# Nanobody mutants against the MalT-like TPR region domain-containing protein

The target is the MalT-like TPR region domain-containing protein from Bryopsida.

Target sequence: MASLQASIEWCKEGNKDHELLLLLVKKQQAISLYDNNEVNSAKAKFEELLELERKEYGGSSVIIAETLKYLGDVHVALKDKTQAAKHYSRALHILRKQLGPIDKTVKQFEQYIKQLNL

Starting nanobody, numbered sequentially rather than by an antibody scheme: QVQLVESGGGLVQAGDSLRVSCAGSGFTSDLIVMGWFRQAPGKEREFVASISKSGSTLYADSVRGRFTISRDNAESMMYLQMNSLKPEDTAVYYCAALFRQRGGPGIINYRLYWGQGTQVTVSS

Predicted structure:
């Protein structure tokens, strides 16, 4: 992770393509842990990823919303309904702000959250 | 369908040079960036170098000055020239390509593809 952060800083002139690659590779690694039922390891990876994404893109980027959705899923698996609802609510807020409240992605995510009965 | 195939790996001695290649097929105009990652036994896959569609590059600290990434857009080829190789460069080298996926489901519209890897072994 340290080399990822240092590499991002070297590419200062706003070339976010490289940062996006590095963050999506880390996201894929975290998702793989989650899919393999290594939920606590996935949680740690998603938390680290969220911090990096916020630093690079700020707190309102659509990229962050997907990571927050996965953190919600992780907390559902850990039986922590309060934290799951918190992460989903933050993700939904970002999506509504960036895409609009009637956007198809926003409506699909609303339904996803509703079926979880948190 | 996007496919990536690495080649050019092998066994070399410390100080040698080696060039690995990544052949892509099924590429669309939605390509954002390609890169090389490597994975040694028992370790996490780590970043080596990347090159954007526009030609800008990024290198990991451990390879900067020794490795050069390049790309031939017309042939959908990416290369990694590895000079001054060290035993710690021993790993499977993987090619990665990131595309923007328009109109897909979900929150983020990107697709990341990987090759199967090519082994580079640097003996002392």
């Amino acid at each position: 992770m340290a080399s990822l952060q240092a590499s991002i800083e070297w590419c200062k002139e706003g070339n976010k393509d490289h940062e996006l690659l590095l963050l999506l590779v880390k996201k894929q690694q975290a998702i793989s842990l989650y899919d393999n039922n290594e939920v606590n390891s996935a949680k740690a990876k998603f938390e680290e990823l969220l911090e990096l994404e916020r630093k690079e893109y700020g707190g309102s980027s659509v990229i962050i919303a997907e990571t927050l959705k996965y953190l919600g899923d992780v907390h559902v698996a850990l039986k922590d309904k309060t934290q799951a609802a918190k992460h989903y609510s933050r993700a939904l807020h970002i999506l509504r702000k960036q895409l609009g409240p009637i956007d198809k992605t926003v409506k699909q995510f609303e339904q996803y959250i509703k079926q979880l009965n948190l | 369908q996007v496919q990536l195939v690495e080649s050019g790996g092998g066994l070399v001695q410390a100080g040698d040079s080696l060039r690995v290649s990544c052949a892509g097929s099924g590429f669309t105009s939605d390509l954002i960036v390609m890169g090389w990652f490597r994975q040694a036994p028992g370790k996490e896959r780590e970043f080596v170098a990347s090159i954007s569609k526009s030609g800008s590059t990024l290198y990991a600290d451990s390879v900067r000055g020794r490795f050069t990434i390049s790309r031939d857009n017309a042939e959908s080829m990416m290369y990694l020239q590895m000079n001054s190789l060290k035993p710690e460069d021993t790993a499977v080298y993987y090619c990665a390509a990131l595309f923007r996926q328009r109109g897909g489901p979900g929150i983020i519209n990107y697709r990341l593809y990987w090759g199967q890897g090519t082994q580079v072994t640097v003996s002392s």

No binding was measured for anything on this page: the structures and the effects of every swap are computed predictions.

## Tyrosine 59 to asparagine, leucine 98 to tyrosine

Carrying tyrosine 59 to asparagine and leucine 98 to tyrosine, the binder is probably much weaker than the starting design, which stays the working design. Binder Leu98, in CDR3, lies against Leu20, Leu21 and Leu24 on a target helix. Tyr98 still reaches all three, and the neighbouring binder residue Leu112 even picks up Leu24. Position 59, in CDR2, makes no lasting contact with either residue. The contact list therefore doesn't explain the predicted drop. One possibility is that tyrosine's polar hydroxyl suits this all-leucine patch less well than a plain hydrocarbon side chain, but the two swaps are not separated here.

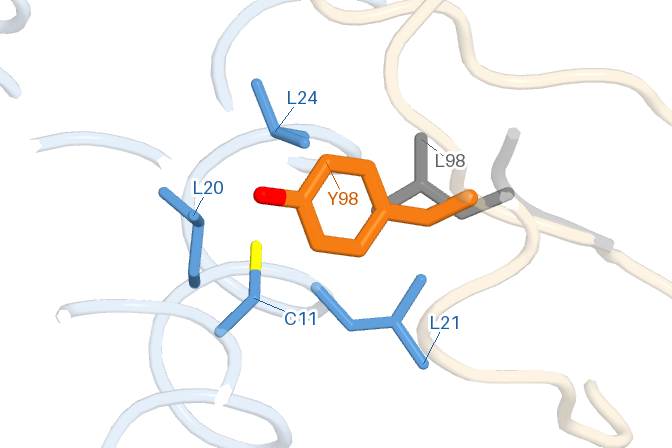
Leucine 98 to tyrosine, with the old side chain in gray, the new one in orange and target residues Cys11, Leu20, Leu21 and Leu24 in blue. Dashes in these pictures mark polar contacts in a single prediction; the text goes by what most predictions agree on, which may be fewer bonds.

## Serine 56 to aspartate, tyrosine 59 to asparagine

Predicted binding to the target after serine 56 to aspartate and tyrosine 59 to asparagine: unchanged, tentatively. The working design stays as it was. Binder Ser56, in CDR2, bonds to target His18 twice, once through its backbone and once through its side chain. Asp56 keeps the backbone hydrogen bond and loses the other. The surviving bond may be enough to hold this spot, since a backbone bond doesn't depend on which side chain is present. Asn59 again touches nothing steadily. Its presence in a mutant that holds level makes it a less likely culprit in the previous one, though not a cleared one.

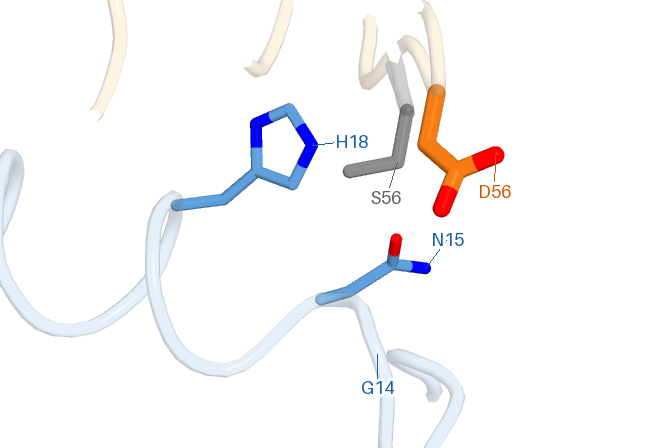
Serine 56 to aspartate, near target residues Gly14, Asn15 and His18.

## Glycine 35 to valine, leucine 58 to proline

Verdict on the variant with glycine 35 to valine and leucine 58 to proline, as predicted: a badly impaired binder. Neither swap is kept. In the working design, binder Gly35 in CDR1 only grazes target Leu21, while Leu58 in CDR2 rests on His18. For the mutant, the model can't place either new residue reliably, so there are no new contacts to compare. Both swaps could plausibly disturb the loops: valine is bulkier than glycine, and proline restricts the backbone. The pair doesn't show which matters more.

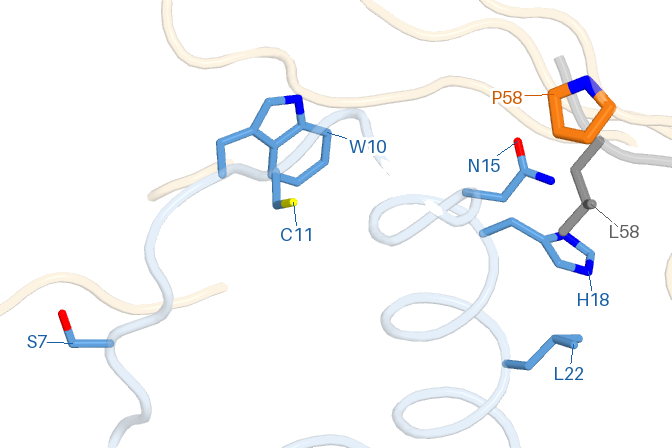
Leucine 58 to proline, with target residues Ser7, Trp10, Cys11, Asn15, His18 and Leu22.

## Glycine 35 to aspartate, leucine 112 to isoleucine

Carrying glycine 35 to aspartate and leucine 112 to isoleucine, the binder is probably much weaker than the working design, which is left unchanged. Binder Leu112, near the end of CDR3, sits against target Val25, and Gly35 lightly touches Leu21. Once more the model gives no trustworthy placement for the new side chains. Leucine to isoleucine is a small change of shape within the same nonpolar class. Aspartate is a larger departure, adding both bulk and a negative charge beside a nonpolar leucine. That makes position 35 the likelier source of trouble, but this is an inference from a paired mutant.

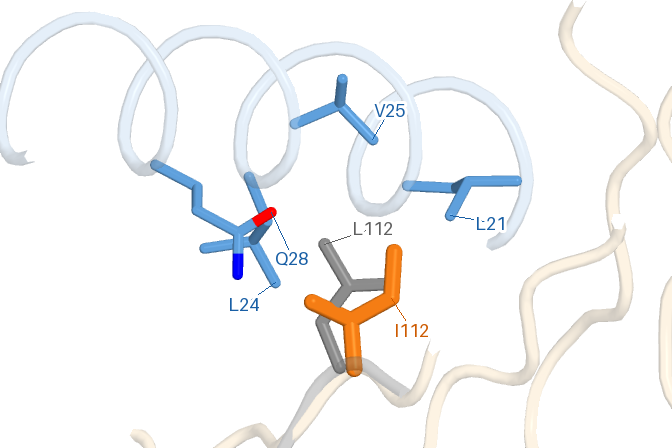
Leucine 112 to isoleucine, laid onto the earlier design's pose, with target residues Leu21, Leu24, Val25 and Gln28.

## Arginine 111 to glutamine

Predicted binding to the target after arginine 111 to glutamine: unchanged, tentatively. The swap is not carried forward. Binder Arg111 is in CDR3, yet it makes no lasting contact with the target, and neither does Gln111. The swap removes a positive charge, which seems to cost little where no target partner is engaged. The modelled binder does shift its position on the target, so the two structures aren't a perfectly matched pair.

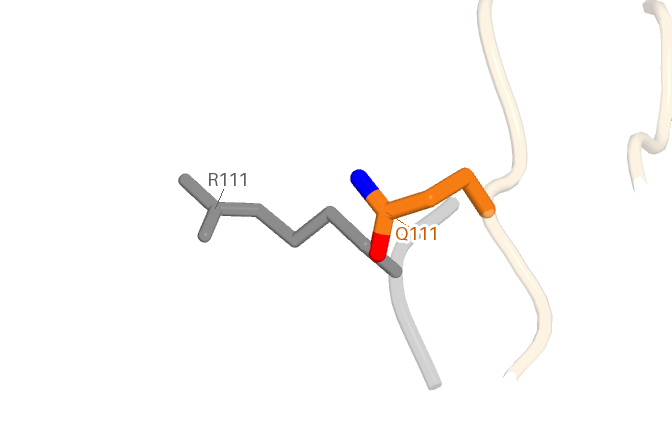
Arginine 111 to glutamine, where no target residue is close enough to be drawn.

## Serine 50 to glycine, leucine 58 to phenylalanine

Verdict on the variant with serine 50 to glycine and leucine 58 to phenylalanine, as predicted: a badly impaired binder. The working design stands. Both positions are in CDR2 and both meet target His18: Ser50 by a hydrogen bond, Leu58 by packing. Phe58 still rests on the histidine, but Gly50 has no side chain with which to bond. The binder also shifts, and Ser56 loses both of its hydrogen bonds to His18. The loss of this polar grip is a reasonable explanation for the predicted drop, although the mutant can't say which swap set it off.

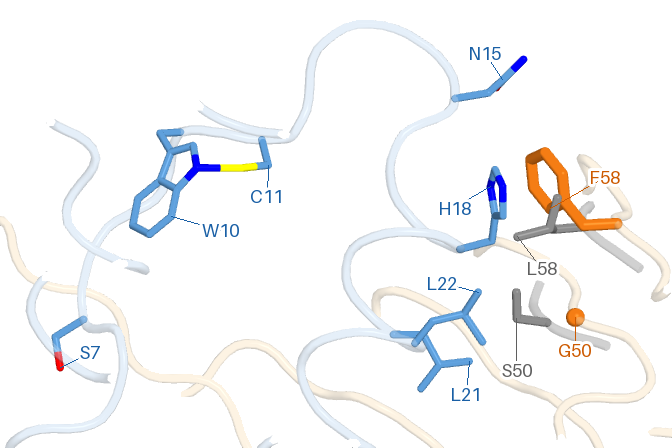
Leucine 58 to phenylalanine and serine 50 to glycine, with target residues Ser7, Trp10, Cys11, Asn15, His18, Leu21 and Leu22.

## Glycine 35 to isoleucine, leucine 98 to tyrosine

Carrying glycine 35 to isoleucine and leucine 98 to tyrosine, the binder is probably much weaker than the working design, which remains in place. Before the swaps, binder Gly35 brushes target Leu21, and Leu98 covers Leu20, Leu21 and Leu24. Afterwards neither new residue has a dependable modelled position, so the contacts can't say what went wrong. Isoleucine puts a branched side chain where glycine has none, and tyrosine brings a polar group to a greasy patch. Either could contribute. Tyr98 has now appeared in two much weaker mutants, each time with a different partner.

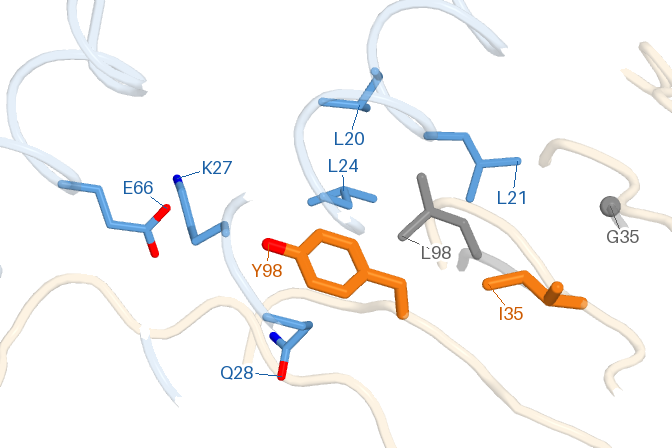
Leucine 98 to tyrosine and glycine 35 to isoleucine, with target residues Leu20, Leu21, Leu24, Lys27, Gln28 and Glu66.

## Leucine 98 to valine, leucine 112 to tryptophan

Predicted binding to the target after leucine 98 to valine and leucine 112 to tryptophan: greatly reduced, tentatively. Neither swap is adopted. Val98 keeps target Leu21 and Leu24 but gives up Leu20, as might be expected of a shorter side chain. Trp112 leaves Val25 for Leu24 and Gln28, and forms a hydrogen bond to Gln28. Binder Trp114, which held that glutamine before, loses its own bond. Elsewhere, Ile32 gains Leu20 and Leu58 gains Trp10. The new contacts evidently don't rescue the prediction, and the mutant leaves the two swaps entangled.

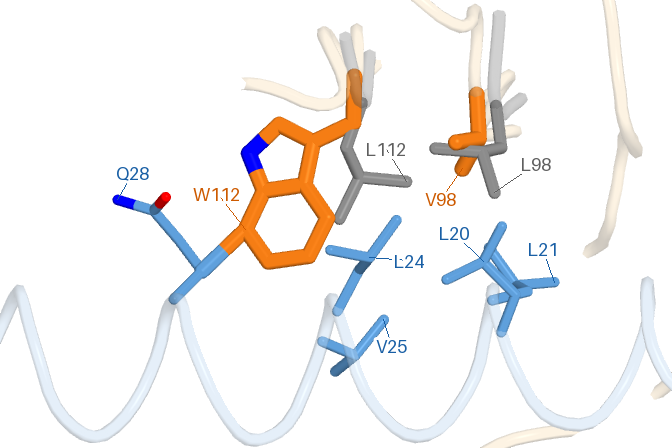
Leucine 112 to tryptophan and leucine 98 to valine, with target residues Leu20, Leu21, Leu24, Val25 and Gln28.

## Serine 50 to glutamine, glycine 106 to alanine

Verdict on the variant with serine 50 to glutamine and glycine 106 to alanine, as predicted: a badly impaired binder. The working design is unchanged. Gln50 keeps the hydrogen bond to target His18 and also lies against it. Ala106, in CDR3, comes just within reach of Thr105, where Gly106 had no lasting contact. The visible cost is at Ser56, which loses both hydrogen bonds to His18. Glutamine is longer than serine and may crowd its neighbour off the histidine, but alanine 106 can't be excluded as a cause.

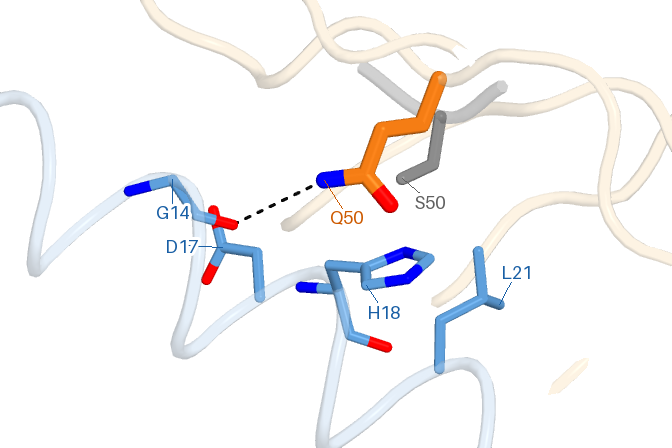
Serine 50 to glutamine, with target residues Gly14, Asp17, His18 and Leu21.

## Isoleucine 108 to proline

Carrying isoleucine 108 to proline, the binder is probably no different from the working design, which is retained. Binder Ile108, in CDR3, packs against target Val62, Ile63 and Glu66. Pro108 holds none of them steadily, and the whole binder shifts in the model. A level result despite that loss isn't explained by the contacts. At most, it hints that isoleucine's packing here is not essential.

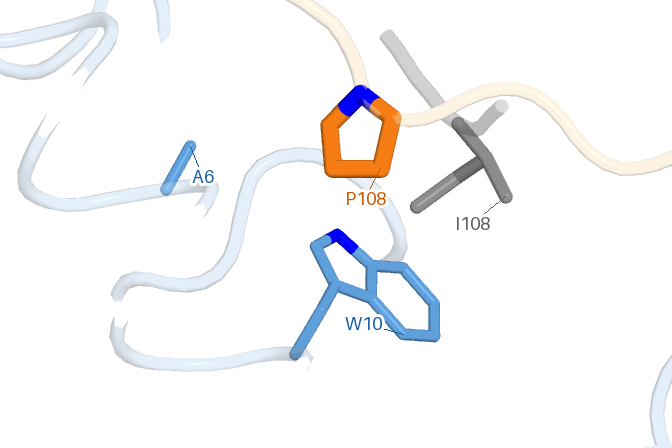
Isoleucine 108 to proline, with the old binder laid onto the new pose and target residues Ala6 and Trp10.

## Isoleucine 108 to threonine, tyrosine 110 to leucine

Predicted binding to the target after isoleucine 108 to threonine and tyrosine 110 to leucine: improved, tentatively. Both swaps are carried forward into a new working design. Thr108 keeps isoleucine's contacts with target Val62, Ile63 and Glu66. Leu110, also in CDR3, keeps tyrosine's contacts with Leu20 and Leu24 and adds Ile63. Exchanging a side chain with a polar hydroxyl for a fully nonpolar one suits such neighbours, which may account for part of the gain. The swaps arrive together, so the credit can't be divided.

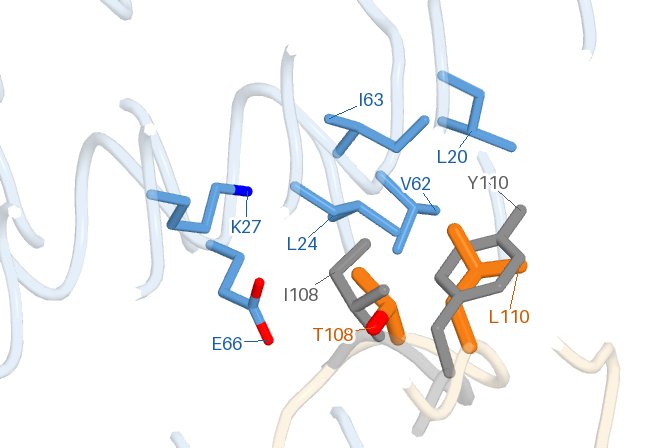
Tyrosine 110 to leucine and isoleucine 108 to threonine, with target residues Leu20, Leu24, Lys27, Val62, Ile63 and Glu66.

## Isoleucine 107 to phenylalanine

Verdict on the isoleucine 107 to phenylalanine variant, as predicted: an improved binder. The swap joins threonine 108 and leucine 110 in the working design. Binder Ile107, in CDR3, touches target Glu66, Lys69 and Leu95. Phe107 keeps these and adds Ala65, Thr105 and Phe109, while its backbone gains a hydrogen bond to Glu66. The larger aromatic side chain probably fills more of this mixed pocket. In addition, the backbone of framework residue Arg45 now bonds to Gln29. There are small costs: Thr108 lets go of Glu66, and Leu110 of Ile63. As a single swap, this one earns its predicted gain alone.

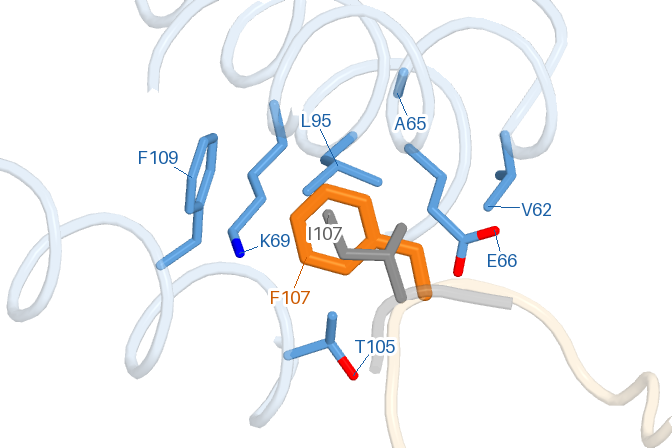
Isoleucine 107 to phenylalanine, with target residues Val62, Ala65, Glu66, Lys69, Leu95, Thr105 and Phe109.

## Glycine 35 to valine, leucine 112 to phenylalanine

Carrying glycine 35 to valine and leucine 112 to phenylalanine, the binder is probably much weaker than the working design, which stays put. Val35 still only skims target Leu21. Phe112 trades Leu24 for Leu21 and keeps Val25. The binder shifts, and contacts disappear elsewhere: Val33 from Asp17, Phe37 from Leu21, and the Arg45 backbone bond to Gln29. Both new side chains are larger than the old ones, so crowding is a fair guess, with no way to assign it to one position.

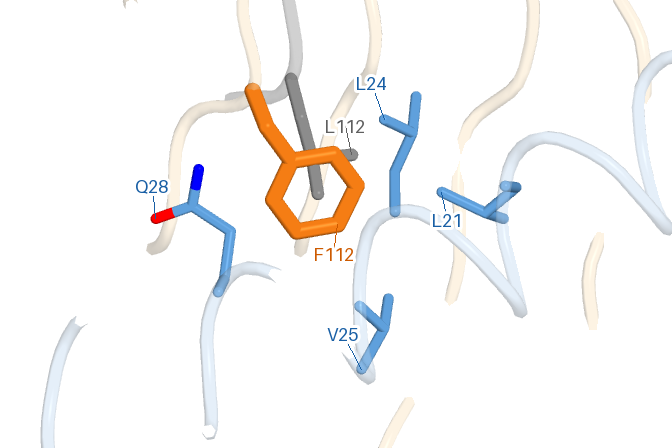
Leucine 112 to phenylalanine, with target residues Leu21, Leu24, Val25 and Gln28.

## Leucine 58 to lysine

Predicted binding to the target after leucine 58 to lysine: unchanged, tentatively. The swap is not carried forward. In the current working design, binder Leu58 lies against target Trp10 and His18. Lys58 keeps His18, drops Trp10 and forms a salt bridge with Glu19. The Arg45 backbone bond to Gln29 also goes. A favourable pairing of opposite charges may roughly repay the lost packing.

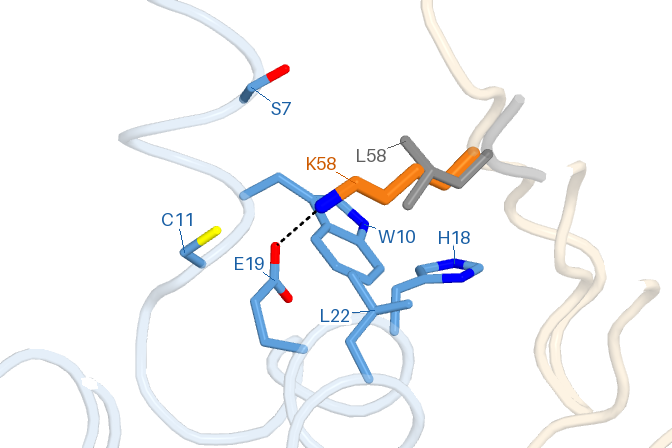
Leucine 58 to lysine, with target residues Ser7, Trp10, Cys11, His18, Glu19 and Leu22.

## Leucine 58 to lysine, leucine 112 to valine

Verdict on the variant with leucine 58 to lysine and leucine 112 to valine, as predicted: an equivalent binder. The working design holds. Lys58 behaves as it does alone, with His18 kept, Trp10 lost and the salt bridge to target Glu19 formed. Val112 gives up Val25, keeps Leu24, gains Leu21 and makes a backbone hydrogen bond to Gln28. Valine is smaller than leucine but equally nonpolar, which probably lets it serve on this surface.

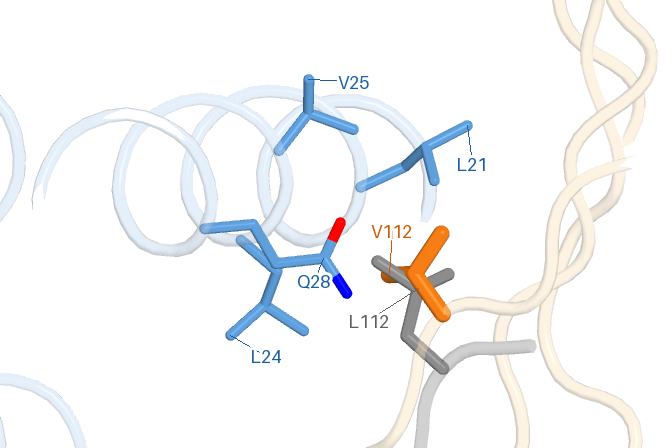
Leucine 112 to valine in the mutant that also carries lysine 58, with target residues Leu21, Leu24, Val25 and Gln28.

## Leucine 112 to valine

Carrying leucine 112 to valine alone, the binder is probably no different from the working design, which is kept. Val112 again exchanges target Val25 for Leu21 and keeps Leu24, this time without the backbone bond to Gln28. One nonpolar contact replaces another, consistent with a level prediction.

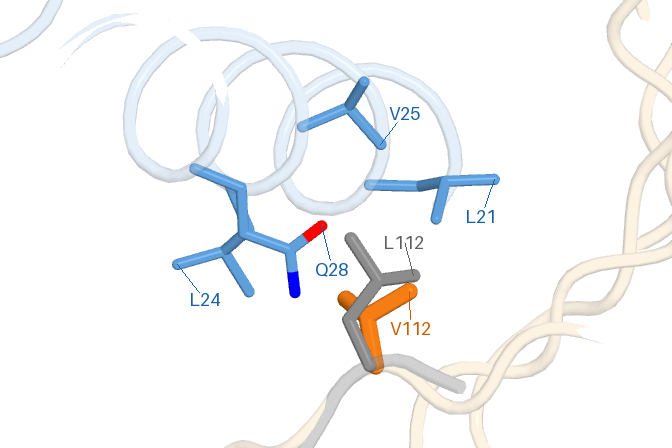
Leucine 112 to valine as a single swap, with target residues Leu21, Leu24, Val25 and Gln28.

## The best design

The best design overall combines isoleucine 107 to phenylalanine, isoleucine 108 to threonine and tyrosine 110 to leucine. It is predicted to bind better than the starting nanobody.

Best design: QVQLVESGGGLVQAGDSLRVSCAGSGFTSDLIVMGWFRQAPGKEREFVASISKSGSTLYADSVRGRFTISRDNAESMMYLQMNSLKPEDTAVYYCAALFRQRGGPGFTNLRLYWGQGTQVTVSS

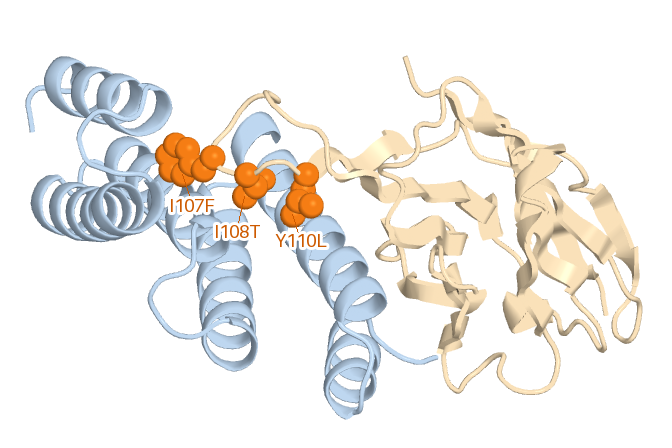
The whole complex, target in pale blue and binder in pale orange, with the side chains that differ from the start shown as orange spheres.

## What this target wants from a binder

The predictions favor a nonpolar CDR3 against the target's helices. Position 107 gives the clearest lesson: a large aromatic side chain does better than isoleucine in the pocket around Ala65, Leu95 and Phe109. Leucine at 110 looks good beside Leu20 and Leu24, though it was only tried together with threonine 108. Position 108 itself seems tolerant.

Keep leucine at 98. Tyrosine and valine there appear only in much weaker mutants, always with a second swap. At 112, leucine and valine look interchangeable. Isoleucine, phenylalanine and tryptophan come only in failing pairs, so their own effects stay open.

In CDR2, His18 wants small polar partners. Serine 50 is worth keeping, since both mutants that change it are much weaker and lose the Ser56 bonds. Position 56 appears to accept aspartate. Position 58 takes leucine or lysine, while proline and phenylalanine are doubtful.

Leave glycine at 35. Valine, isoleucine and aspartate all sit in much weaker mutants, again never alone. Positions 59 and 111 don't touch the target steadily and offer little to gain from the swaps tried.

The framework also contributes, through Phe37, Glu44 (paired with target Lys45), Phe47 and Trp114. None of these was varied, so keeping them is the cautious choice rather than a tested one.